How does a binder grip a surface where greasy side chains sit right beside charges and exposed backbone? That was the problem posed by a thioredoxin from Chloroflexota, whose site combined a tryptophan, a leucine and isoleucines with aspartates, an arginine and polar loop edges. All structures and binding outcomes here were computed, and none came from an experiment.

The target sequence was: MDNHANLFHVSDKDFKTKVLDSAEPVIVDFWATWCGPCRAIAPVYEKLSDKFQGKMGFAKMDVDQNLRTPGDYGIQAIPTIIVFKDGKEVHRMVGPHPARLEAEIEKVLATA

The starting design, a helical minibinder of 71 residues, was: MSIRERMRRLMEREFREYLRRHGDPNAPEIYRIMERVLPVVLKNLKNEDEDQQLKYFLFFLRIILRHFANQ

Backbone model:
Amino acid sequence: MDNHANLFHVSDKDFKTKVLDSAEPVIVDFWATWCGPCRAIAPVYEKLSDKFQGKMGFAKMDVDQNLRTPGDYGIQAIPTIIVFKDGKEVHRMVGPHPARLEAEIEKVLATA
Amino acid sequence: MSIRERMRRLMEREFREYLRRHGDPNAPEIYRIMERVLPVVLKNLKNEDEDQQLKYFLFFLRIILRHFANQ
């Protein structure tokens, strides 16, 4: 987080402005500290935030501290990673393997 | 019955059902994680009616329990 300008936290309070109102697509990682698979994703997610800077914003939401947004989007398991474009959900990954994140992101960016 | 009491009863019911199915050796940790959600609902969703507060609470409890059931 500290050295990744394109990686940022979001909360229920600023989700609209930072994610839905963004001019770029924004990918959101819904995670919690007690979630082992969430921790496995973090290093790859950070690297990808650097790679796709200027093309896609990389947000993280702690679901222990933010209950409204995960509920409103029907998140049933974590990690869940959702891509938003033009204020709308366009792609959802439930429990993705870290090795497959880049390919999924490239597919989303290749399709309008 | 108060919203806090309703939430605690719901949490205890969900946890008992989880234990019946899984007998998880991590049970005390799971319960502590579930307990921490209660004040978050009361603080962050205080303007919602009680049924909505319970809906969000149950929804999140099931995320927790589903996670540990799949380990």

Each variant was built on the running best, initially this design, and compared with it.

The I33V variant was predicted to engage the target less strongly than the running best did. Ile33, on the binder's second helix, rested against the target's Trp34. Valine kept that contact, but being one carbon shorter, it probably covered the indole ring less well.

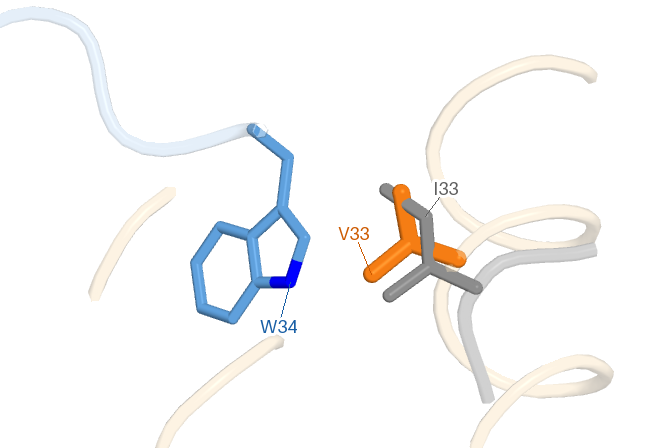
I33V is shown beside target Trp34, with the old side chain in gray, the new one in orange and the target in blue. Dashes in these pictures mark polar contacts in a single prediction; the discussion ignores those that don't recur across predictions.

Introducing F68L lowered predicted binding. Phe68, on the binder's third helix, also lay against target Trp34, whereas leucine found no lasting contact. Binder Tyr56 gained packing with target Asp72, but contacts with target Leu67 and Ile75 fell away elsewhere, suggesting that the phenyl ring helped seat the whole binder.

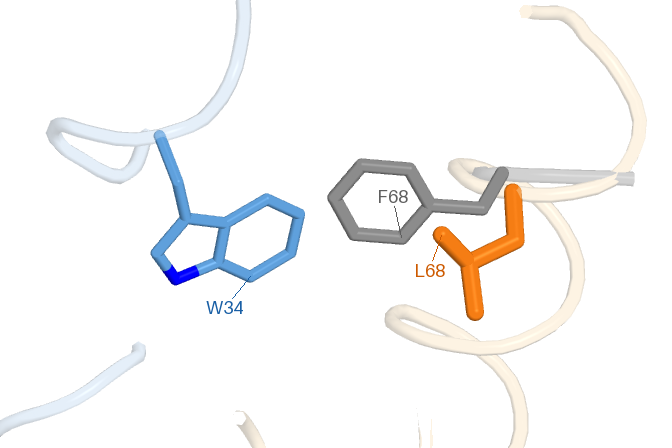
F68L is shown with target Trp34.

The modelled complex bearing I33L was about as tight as the running best. Leucine still met target Trp34, although binder Val37 lost touch with target Leu67. Taken with the valine result, this suggested that hydrophobic bulk mattered more than branching at position 33. Isoleucine stayed.

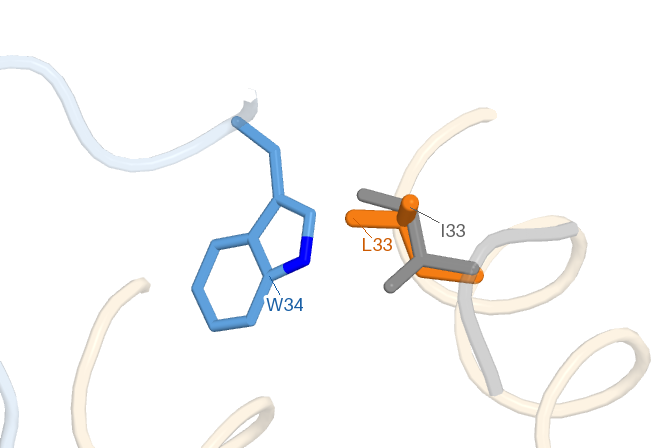
I33L is shown with target Trp34.

In the presence of Y56Q/F68W, computed binding appeared greatly diminished. Tyr56, on the third helix, had lain against target Arg68 and Gly71 and hydrogen-bonded to Asp72, while binder Phe68 had met target Trp34. The variant could not be placed reliably on the target, so the lost phenol, the bulkier ring at 68, or both could have been responsible.

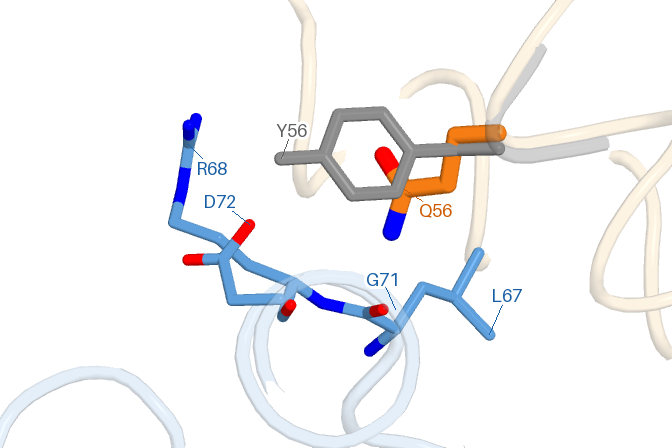
Y56Q is overlaid on the earlier design's pose, with target Leu67, Arg68, Gly71 and Asp72.

When V40S/N44Y was applied, the hold on the target was predicted to weaken. On the second helix, Val40 had nestled against target Gln65 and Leu67, and binder Asn44 had hydrogen-bonded to the backbone of that glutamine. Serine only grazed target Asp64 and Leu67, and tyrosine leaned on Gln65 without the hydrogen bond. Binder Val37 also lost target Leu67.

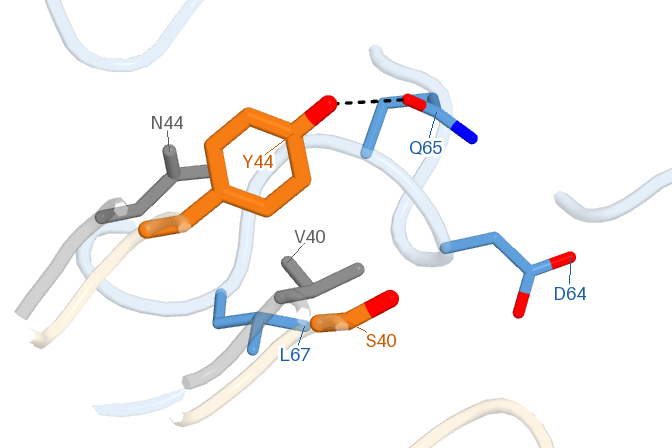
V40S/N44Y is shown with target Asp64, Gln65 and Leu67.

The variant with N44Y alone was predicted to engage the target far less strongly than the running best did. No trustworthy binding arrangement emerged. A compact amide probably suited the backbone of target Gln65 much better than a large ring. Serine at 40 may have softened the loss earlier by leaving room, though the contacts did not establish this.

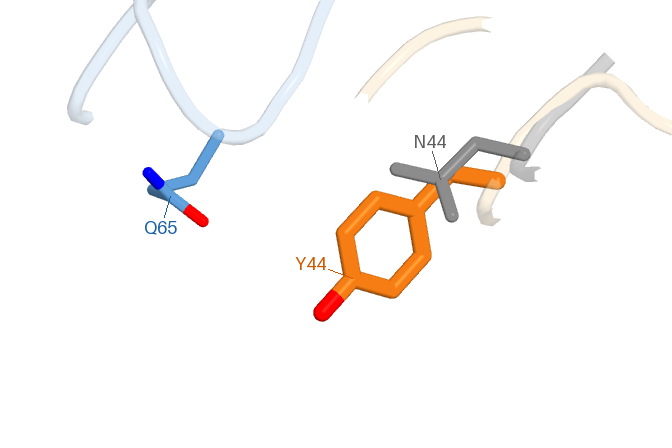
N44Y is shown with target Gln65.

Introducing H67L sharply lowered predicted binding. His67, late in the binder's third helix, had fitted against target Trp34, Cys35 and Pro37. With leucine, the binder's placement became uncertain. A flat, polar ring may have matched that corner in a way that a branched hydrocarbon could not.

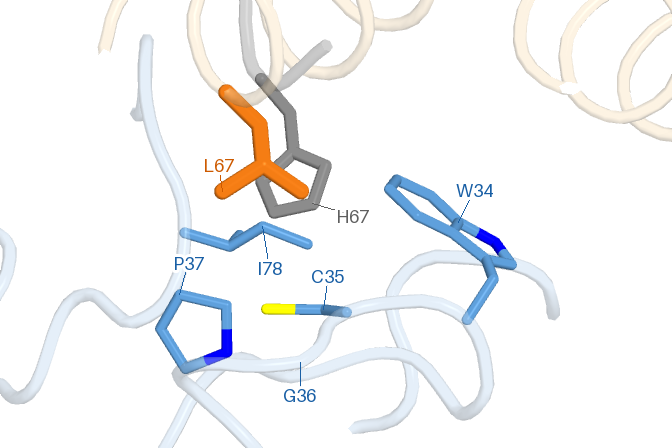
H67L is shown with target Trp34, Cys35, Gly36, Pro37 and Ile78.

The complex bearing V41A was modelled as far tighter, and this variant became the running best. Val41, on the second helix, had pressed on target Leu67, which alanine merely brushed. Binder Arg36 gained a salt bridge to target Asp64, binder Val37 reached that same aspartate, and binder Tyr56 settled against target Asp72, although binder Val40 lost target Leu67. The smaller side chain plausibly let its neighbours approach more closely.

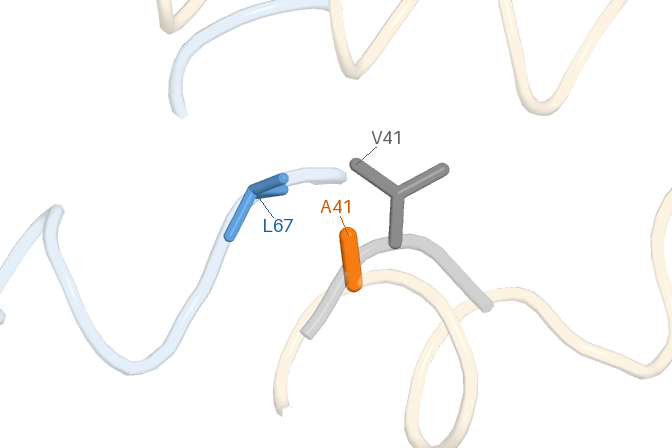
V41A is shown with target Leu67.

In the presence of V37A, predicted binding appeared essentially unaffected. Shortening this second-helix residue removed its contacts with target Asp64 and Leu67, and the salt bridge from binder Arg36 went too. Those interactions therefore seemed dispensable, and unlikely to explain the preceding gain by themselves. Valine was retained.

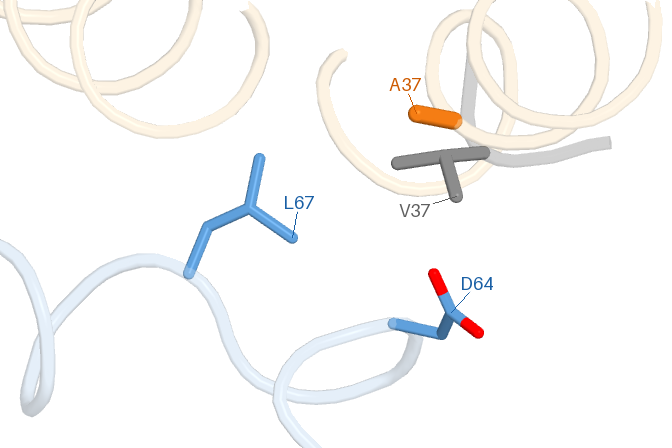
V37A is shown with target Asp64 and Leu67.

With D24S applied, binding was predicted to strengthen, and the substitution joined V41A in the running best. Neither aspartate nor serine at this binder loop position made steady contact with the target, so the contacts offered no explanation. An effect on loop shape or overall charge was possible.

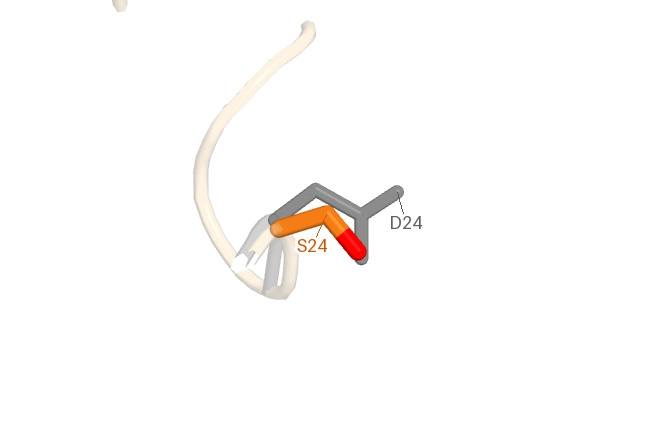
D24S is shown with no target residue near enough to draw.

The I33T/R36E variant was predicted to engage the target far less strongly than the running best did. Threonine still touched target Trp34, but offered it a smaller, more polar surface. Further along the second helix, glutamate abolished the salt bridge to target Asp64 and may have been repelled by it. The bridge had been lost harmlessly before, which pointed toward poorer packing or charge reversal, without separating the two.

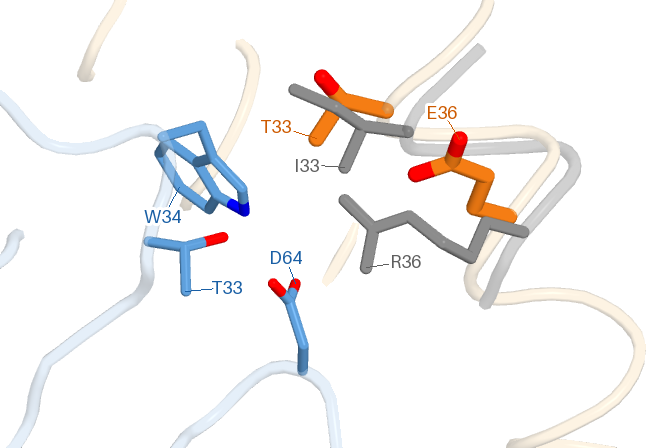
I33T/R36E is shown with target Thr33, Trp34 and Asp64.

Introducing R66V left predicted binding about intact. In the running best, Arg66 on the third helix lay along target Gln76, which valine scarcely reached. That contact apparently contributed little, and the substitution was not carried forward.

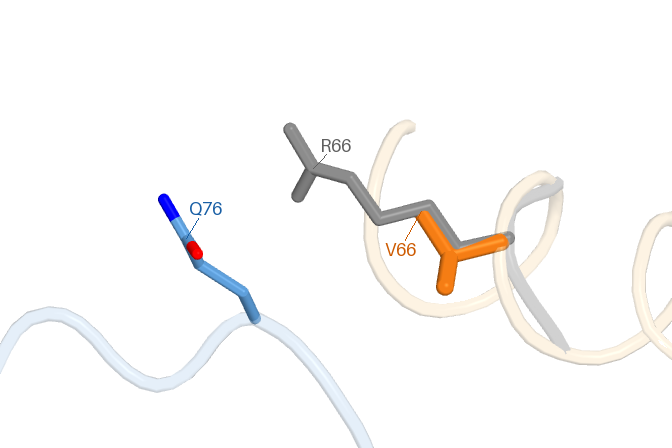
R66V is shown with target Gln76.

The complex bearing F59N/F60A was modelled as tighter, and both substitutions entered the running best. On the third helix, Phe59 had covered target Gly71, Gly74 and Ile75, while binder Phe60 had met target Val63, Asp64 and Leu67. Now asparagine hydrogen-bonded to the backbone of target Ile75, alanine kept the contact with Leu67, and binder Tyr56 reached that leucine too. Satisfying exposed backbone may have helped, as may relief of crowding, but neither substitution was tested alone.

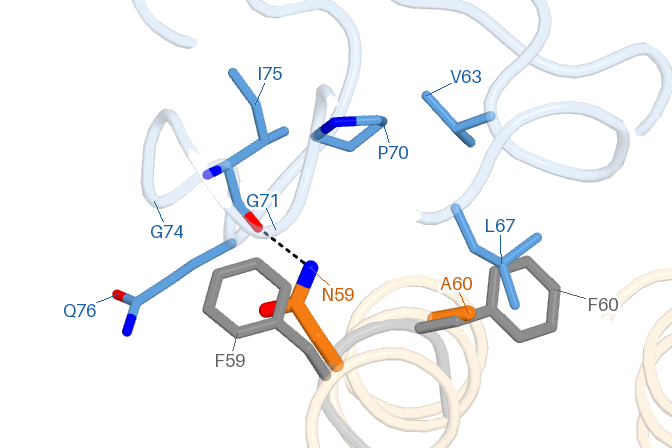
F59N/F60A is shown with target Val63, Leu67, Pro70, Gly71, Gly74, Ile75 and Gln76.

In the presence of D49S, computed binding appeared much the same. This binder loop position had no steady target partner before or after, and aspartate was kept. Removing a negative charge from a loop was evidently no general recipe.

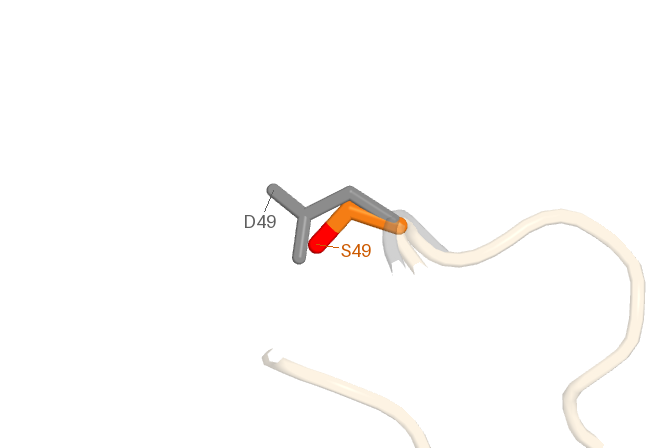
D49S is shown with no target residue near enough to draw.

When A41Y/L45I was applied, binding was predicted to weaken. Where Ala41 had skimmed target Leu67, tyrosine lay against both Leu67 and Asp64 and hydrogen-bonded to the latter. In the following binder loop, Leu45 had touched target Leu67 and Arg68, but isoleucine kept only Leu67, and binder Val37 lost that leucine. Renewed crowding at 41 would fit the earlier benefit of alanine, though the change at 45 could also have been responsible.

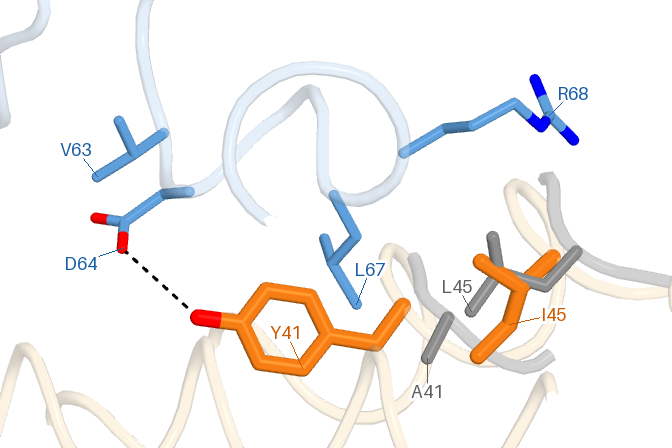
A41Y/L45I is shown with target Val63, Asp64, Leu67 and Arg68.

The P25K variant was predicted to engage the target about as strongly as the running best did. Neither the rigid proline nor the flexible, charged lysine made lasting target contact from this binder loop, consistent with the indifferent result. Proline remained.

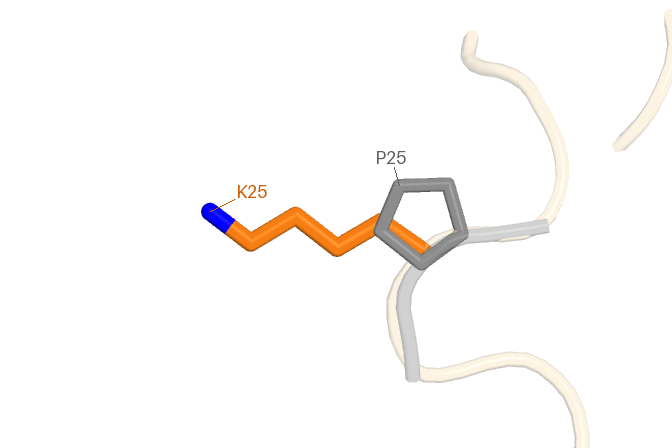
P25K is shown with no target residue near enough to draw.

The best design overall carried D24S/V41A/F59N/F60A. Its predicted binding was far better than that of the start, and its interface was modelled with confidence.

Its sequence was: MSIRERMRRLMEREFREYLRRHGSPNAPEIYRIMERVLPVALKNLKNEDEDQQLKYFLNALRIILRHFANQ

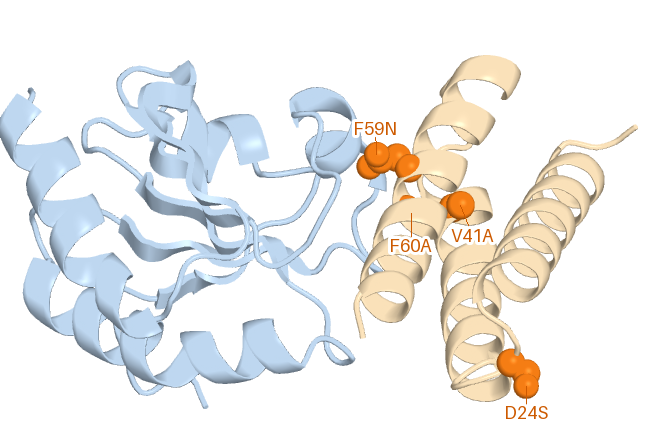
The final complex is shown with the target in pale blue, the binder in pale orange and the side chains that differ from the start as orange spheres.

So what did this target want from a binder? Around target Trp34, the predictions favored isoleucine or leucine at binder position 33, histidine at 67 and phenylalanine at 68. Along the target's backbone they favored compact amides, with binder Asn44 bonding to target Gln65 and, as part of a paired change, binder Asn59 to target Ile75. Binder Tyr56 spanned target Leu67, Arg68, Gly71 and Asp72, though its contribution was never isolated. Binder Glu48, Ile63 and Ile64 supplied a salt bridge to target Arg68 and further packing, but went untested.

Facing target Leu67, the predictions favored small side chains: alanine at binder position 41 and, together with Asn59, at 60. They also favored serine at 24, for reasons the contacts left open. They disfavored shortening Ile33, replacing the rings at 67 or 68 with leucine, and putting tyrosine at 44. With less certainty, because these came in pairs, they warned against bulk at 41, negative charge at 36 and losing the ring at 56.